Sequence variants of a minibinder against a Rhodothermales MIP18 family-like protein

The target was the MIP18 family-like domain-containing protein from Rhodothermales.

Target sequence: MTTGQEVDDLSPLEEQIKAVMRSIYDPEIPVPIWDLGLIYGWTIQGAGEDQGSDVTVQMTLTAPNCPAAETLPVEVEQGVNALEGVRHVVIDLVFIPTYSMEMMSDEARLTLGFM

Starting minibinder, 79 residues: PPYSPDGAYVTLVHIYTMLKRGGGEEDYETIERQLRGMREAGLSKEEIRRVVEEIKEKMPDVMSDEMFERTMRMIDRLQ

Folding the sequences together gives this model.
């Protein structure tokens, strides 16, 4: 599993996946879901260079039954699936570990009034 | 799913931002469903009140006095 804290070790595909996560925003809060800390990580499996990669993304939501539950996983799946070299995407929506404000970037914390 | 006071805070801030931008009674129905979901996920009424109080204190531009008072009444009525 790869997290954003491993930026220096990211492959070219993983850099593109991170860019997708930085391009997806909550509809009302003007920060990317990456900066909100909603992406816990991903795994990439491939059978070979010509067969493409299968990507599983582990992500969470800020609360059970939040309004974004119907939209954000779909946006993540579609964004990652559109990347060159990606064959199949699975979104694994998880609630462990429990979401925490410590998962936010400083920019997200400023936007939400925590700093 | 496990309780997250921080997550509840962010979710409610999002909904109140929507309500302030031109929402109406359907947004209050959405708020009530979120409060019930938090109860069903194991948050106590006291925990939910503290989240709402923190939003009012830290982000008063998002939650008016009327919104706060109405939300507190909704919490009081939760099972």
């Amino acid at each position: 599993m790869t997290t954003g804290q491993e930026v220096d070790d990211l492959s070219p595909l993983e850099e593109q996946i991170k860019a997708v996560m930085r391009s997806i925003y909550d509809p009302e809060i003007p920060v990317p879901i990456w900066d909100l800390g909603l992406i816990y990580g991903w795994t990439i499996q491939g059978a070979g260079e010509d067969q493409g990669s299968d990507v599983t993304v582990q992500m969470t939501l800020t609360a059970p039954n939040c309004p974004a539950a119907e939209t954000l996983p779909v946006e993540v799946e579609q964004g990652v699936n559109a990347l060159e070299g990606v064959r199949h995407v699975v979104i694994d929506l998880v609630f462990i570990p429990t979401y925490s404000m410590e998962m936010m970037s400083d920019e997200a914390r400023l936007t939400l009034g925590f700093m | 799913p496990p309780y997250s006071p921080d997550g509840a805070y962010v979710t409610l801030v999002h909904i109140y931002t929507m309500l302030k931008r031109g929402g109406g009674e359907e947004d209050y129905e959405t708020i009530e469903r979120q409060l019930r979901g938090m109860r069903e996920a194991g948050l106590s009424k006291e925990e939910i009140r503290r989240v709402v109080e923190e939003i009012k204190e830290k982000m008063p531009d998002v939650m008016s006095d009327e919104m706060f008072e109405r939300t507190m009444r909704m919490i009081d009525r939760l099972q």

Every structure and binding outcome reported here came from computation rather than experimental measurement.

1. The first design combined S4A, in the binder's N-terminal loop, with V10R, in helix 1, and was predicted to come out behind the parent sequence (the best design so far, here the starting one). The mutations removed a hydroxyl group and replaced a small hydrophobic side chain with a long, charged one. Neither sequence could be placed reliably on the target, so contacts did not explain the result, and the two effects could not be separated.

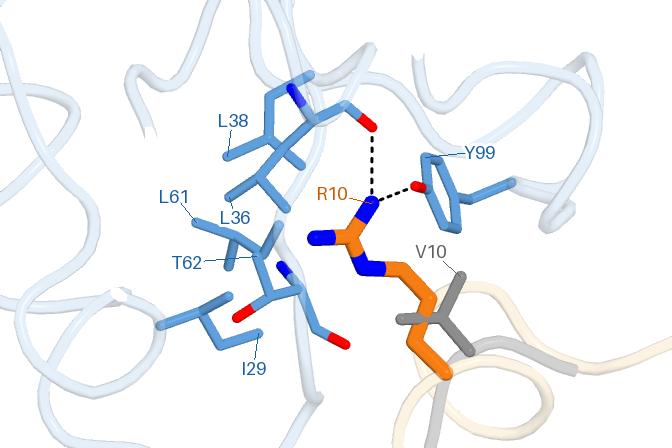
V10R, with the old binder laid onto the new pose, showing the old side chain in gray, the new one in orange and target residues I29, L36, T62 and Y99 among those in blue. Throughout, dashed lines are the polar contacts of just the one model drawn; the text goes by what most predictions agree on, which may be fewer bonds.

2. With D6W, in helix 1, predicted binding to the target was poorer. A short acidic side chain gave way to a bulky indole. The binder's position was uncertain before and after, leaving it open whether the added size or the lost charge mattered. D6 was retained.

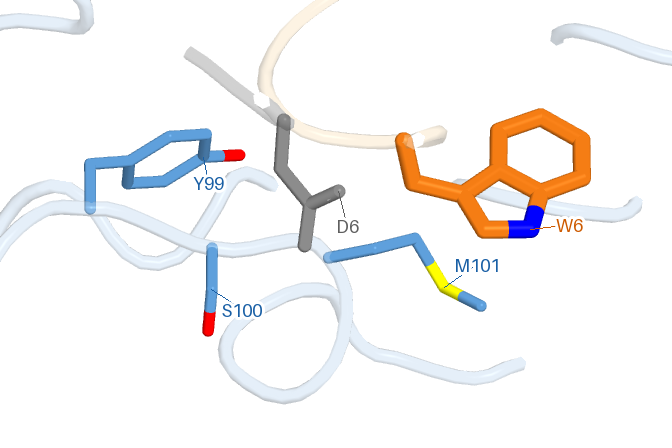
D6W beside target residues Y99, S100 and M101.

3. Predicted affinity for D6I was compromised. Isoleucine offered a smaller hydrophobic group than tryptophan at the same helical position, again without a dependable model of the complex. The two results together suggested that the polarity or short reach of aspartate was useful, and the parent sequence stood.

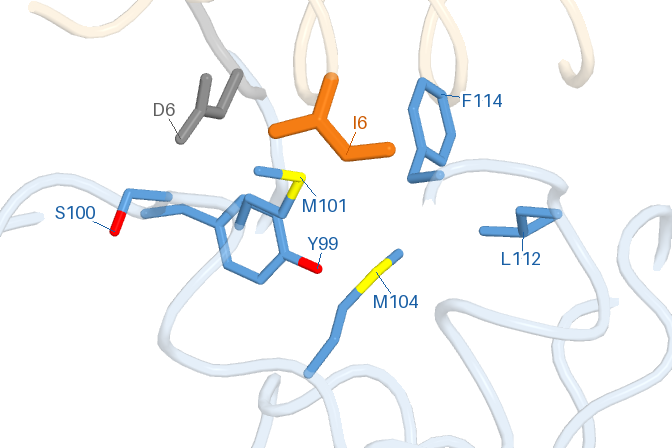
D6I with target residues Y99, S100, M101, M104, L112 and F114.

4. Introducing V10T into helix 1 was expected to lower binding to the target. Threonine preserved the branched shape of valine but exchanged a methyl group for a hydroxyl. A preference for a nonpolar side chain was a reasonable inference, although no trustworthy contacts were available to support it. The mutation was dropped.

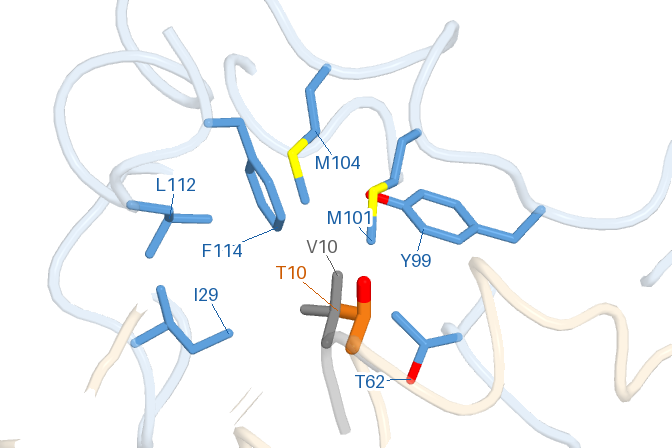
V10T among target residues including I29, T62, Y99 and L112.

5. For Y9F, also in helix 1, the prediction was, in short, little or no change in binding. The mutation kept the aromatic ring and removed only its hydroxyl. Because neither design had a well-defined binding mode, the tie said little about what that hydroxyl might do in a formed interface. Y9 stayed.

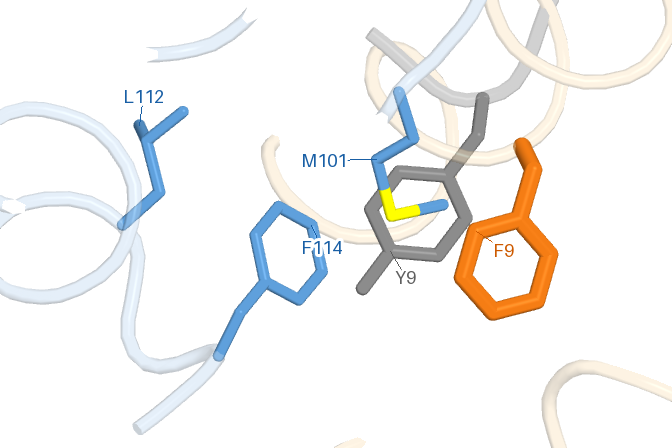
Y9F near target residues M101, L112 and F114.

6. The design carrying T17I, further along helix 1, was predicted to fall behind the parent sequence. Isoleucine retained the branching of threonine while adding bulk and giving up side-chain hydrogen bonding. Either change could have been unfavorable, but the complexes were too uncertain to tell, and threonine was kept.

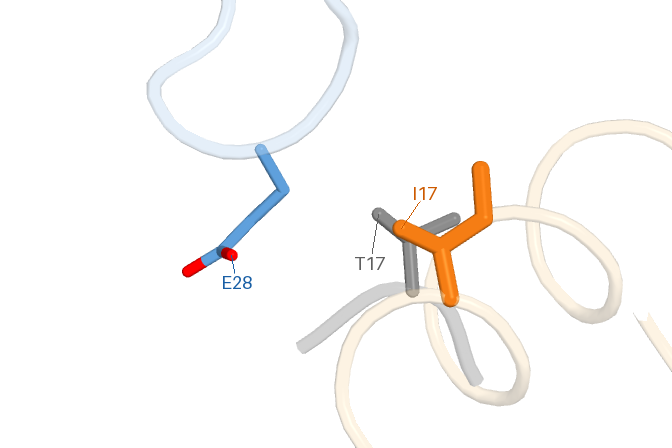
T17I beside target residue E28.

7. When M59E was made in a binder loop, modelled binding was poorer. A flexible hydrophobic side chain became a carboxylate, a group that is costly to remove from water. That cost was one possible explanation, though neither model located the residue against the target with any assurance. M59 was retained.

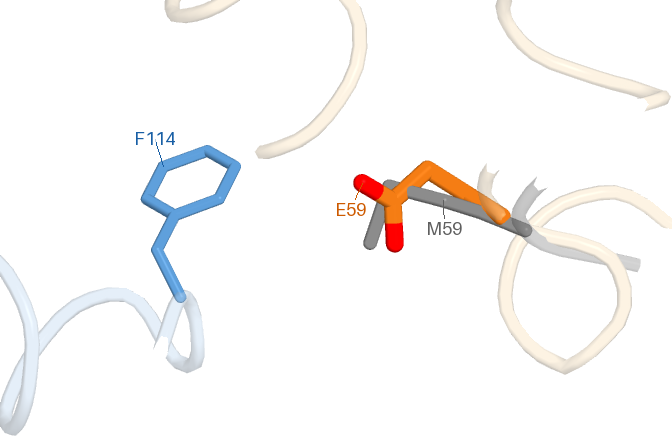
M59E and target residue F114, with the old binder laid onto the new pose.

8. Computed affinity for V10F, in helix 1, was compromised. Phenylalanine kept the position hydrophobic but made it much larger, and there were again no reliable contacts to compare. Taken with threonine, and more tentatively with the arginine of the first design, the result suggested that position 10 needed to be both compact and nonpolar. Valine remained.

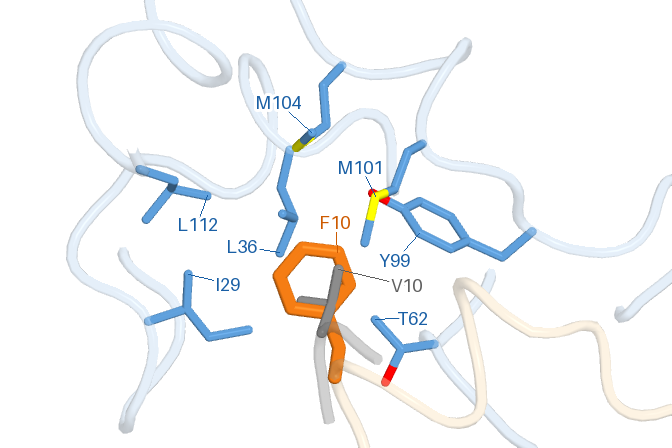
V10F among target residues including I29, L36, T62, Y99 and L112.

9. Introducing S4A in the N-terminal loop together with D6E in helix 1 was predicted to lower binding. Glutamate preserved the negative charge but carried it further from the backbone, while alanine removed the serine hydroxyl. With the binding mode unresolved and neither mutation examined alone, the loss could not be assigned to either. Both were discarded.

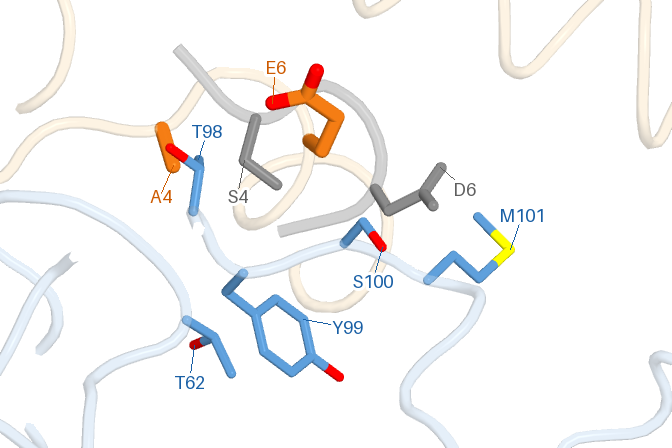
D6E and S4A with target residues T62, T98, Y99, S100 and M101.

10. For H14K, in helix 1, the prediction was far better binding. Whereas the parent sequence had no credible placement, this design adopted a well-defined one. K14 lay against D26, E28 and I29 in a target loop and formed salt bridges with both acidic residues. A flexible, positively charged side chain plausibly suited this patch and helped to fix the position of the helix. The design became the new parent sequence.

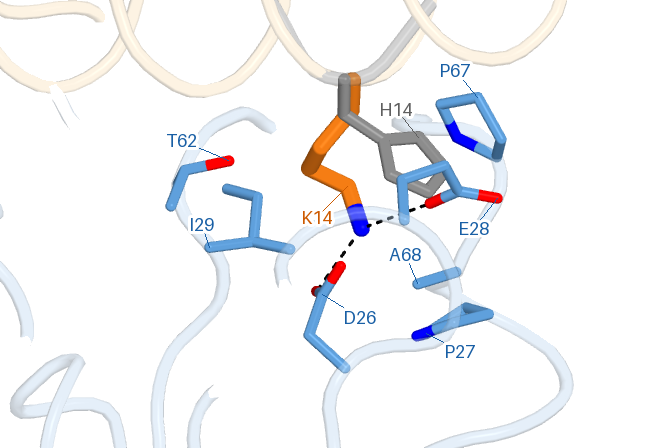
H14K with target residues D26, P27, E28, I29, T62, P67 and A68.

11. The pairing of S4E, in the N-terminal loop, with I15V, in helix 1, was expected to come out behind the parent sequence. S4 had formed a hydrogen bond to the backbone of target Y99, whereas E4 rested against target T98 without that bond. At position 15, isoleucine had only grazed target P67, and valine packed against it. The lost hydrogen bond seemed the likelier cause, since serine is well sized to meet a nearby backbone, but no design separated the two mutations. Neither was carried forward.

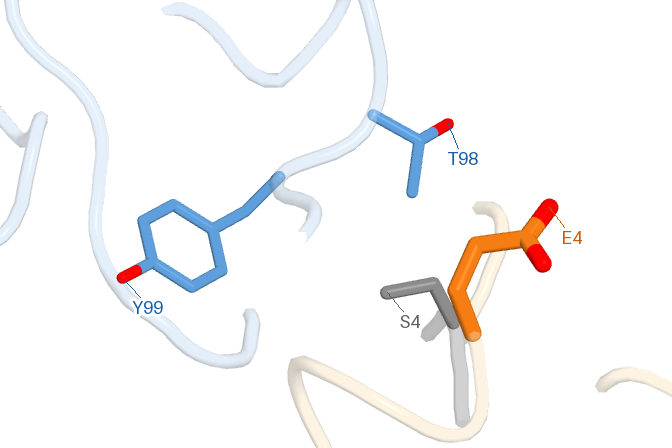
S4E beside target residues T98 and Y99.

12. With D6Y, in helix 1, predicted binding was far poorer. D6 had sat against target S100 and M101 and formed a hydrogen bond to the M101 backbone; with tyrosine, the binder could no longer be positioned reliably. A short carboxylate is a good acceptor for a backbone amide, and a large ring probably could not reproduce that geometry. This reading also agreed with the earlier designs containing tryptophan, isoleucine or glutamate here. D6 was kept.

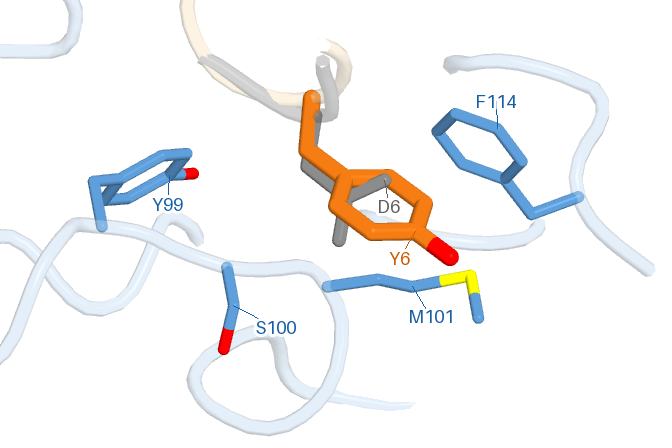
D6Y with target residues Y99, S100, M101 and F114.

13. Modelled affinity for K14W, in helix 1, was severely compromised. The mutation removed the lysine that had contacted target I29 and paired with target D26 and E28, and no convincing binding mode remained. The large, mostly nonpolar indole was presumably a poor match for the acidic loop, in size, polarity or both. The parent sequence was unchanged.

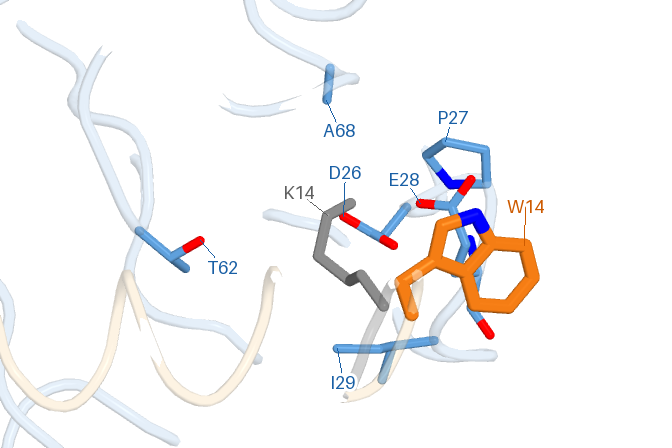
K14W, with the variant laid onto the earlier design's pose, and target residues D26, P27, E28, I29, T62 and A68.

14. Introducing M18R in helix 1 and T30W in helix 2 was predicted to raise binding to the target. M18 had simply rested on target E28; R18 kept that contact, added a salt bridge to it and reached target P67. T30 had made only a glancing contact with P67, whereas W30 lay across target N65, C66 and P67. Elsewhere, binder P1 gained a contact with target F95 and binder T11 a hydrogen bond to the backbone of target A63, while binder K58 lost its contact with target F114. Both charge pairing and broader aromatic packing could have contributed, and their shares were not resolved. The two mutations entered the parent sequence together.

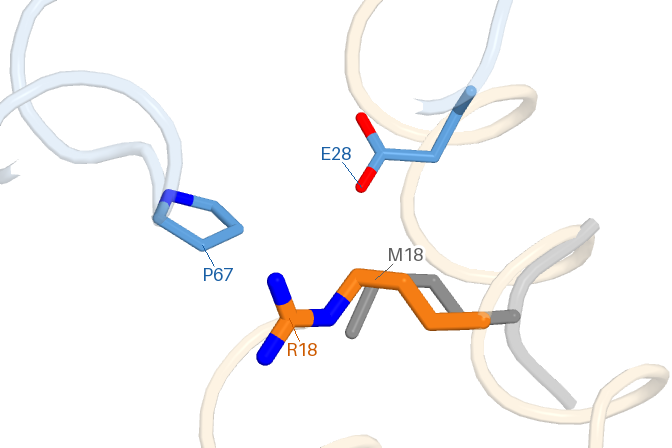
M18R with target residues E28 and P67.

15. For P1D, at the binder's N-terminus, the expectation was essentially no change in binding. Proline had packed against target P64 and F95, whereas aspartate formed a hydrogen bond to target T98 through its own backbone. Its neighbors also changed partners: binder P2 moved from target T98 to P64, and binder Y3 lost its packing with target A63 but gained a hydrogen bond to N65. The terminal loop appeared able to trade one set of contacts for another of similar value. The mutation was not adopted.

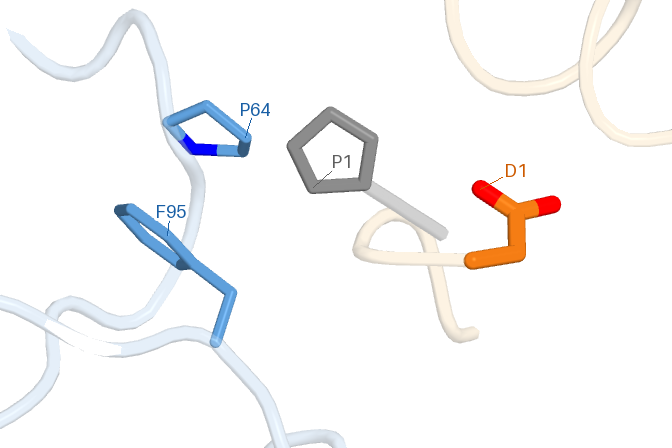
P1D near target residues P64 and F95.

16. The design carrying K14H, which restored the starting residue in helix 1, was predicted to come out ahead of the parent sequence. The lysine's salt bridges to target D26 and E28 gave way to a hydrogen bond with D26, and the histidine ring contacted target P27 and P67 as well as E28 and I29. Binder T11 gained packing with target C66, and binder V13 with target I29. The salt bridge from binder R18 to E28 was lost, while binder R21 formed one with E28 and gave up its hydrogen bond to the P27 backbone. One interpretation was that lysine's charge mattered most while the binder was poorly anchored, and that the fit of a small polar ring counted for more once R18 and W30 were present. The mutation was kept.

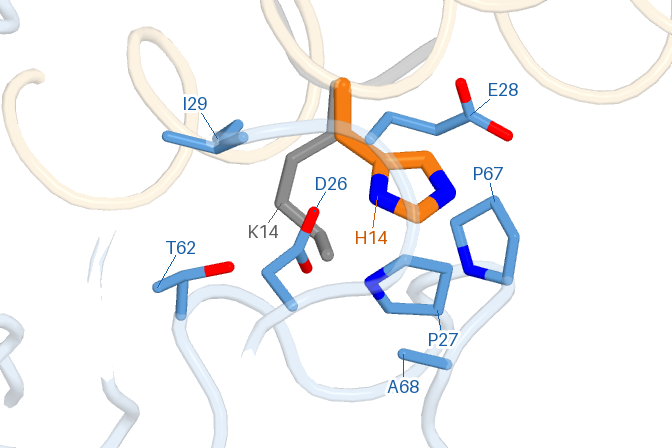
K14H with target residues D26, P27, E28, I29, T62, P67 and A68.

The last design was the best overall, with the sequence: PPYSPDGAYVTLVHIYTRLKRGGGEEDYEWIERQLRGMREAGLSKEEIRRVVEEIKEKMPDVMSDEMFERTMRMIDRLQ

It differed from the starting design only by M18R and T30W, yet it had a confidently modelled interface and far better predicted binding.

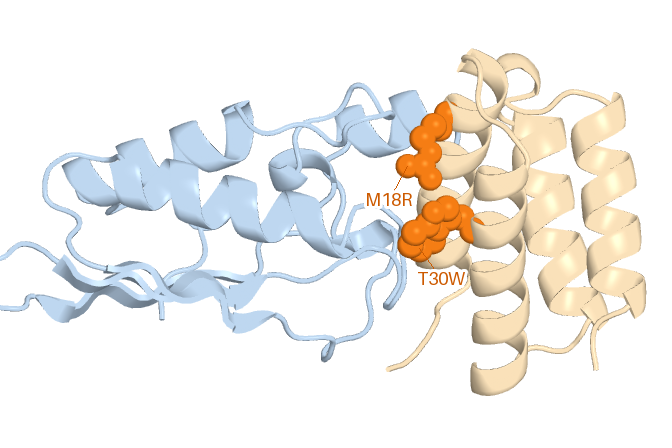
The whole final complex, with the target in pale blue, the binder in pale orange and the side chains that differ from the start, R18 and W30, as orange spheres.

Taken together, the predictions favored a binder that met the target's acidic D26–I29 loop with polar and basic side chains from helix 1 and covered its N65–P67 loop from helix 2. In the final model, binder H14 formed a hydrogen bond to target D26, binder R21 paired with target E28, and binder T17 and R18 lay against that same glutamate. Binder W30 spread over target N65, C66 and P67, supported by I15 on the proline and by a hydrogen bond from Q34 to the N65 backbone. Arginine at position 18 and tryptophan at position 30 were favored as a pair. The preference at position 14 depended on them, with lysine ahead in their absence and histidine ahead in their presence.

Nearer the binder's N-terminus, the models favored short polar side chains, S4 and D6, which formed hydrogen bonds to the target backbone at Y99 and M101, although S4 was never varied alone. Binder T11 added hydrogen bonds to target T62 and A63. A hydrophobic group of binder residues, Y9, V10, V13 and M59, gathered around target L112, with compact valine preferred at position 10. P1D made little difference, nor did Y9F, though the latter was examined only without a defined binding mode. The predictions argued against bulky or hydrophobic replacements for D6, larger or more polar ones for V10, tryptophan at position 14, isoleucine at position 17 and glutamate at position 59.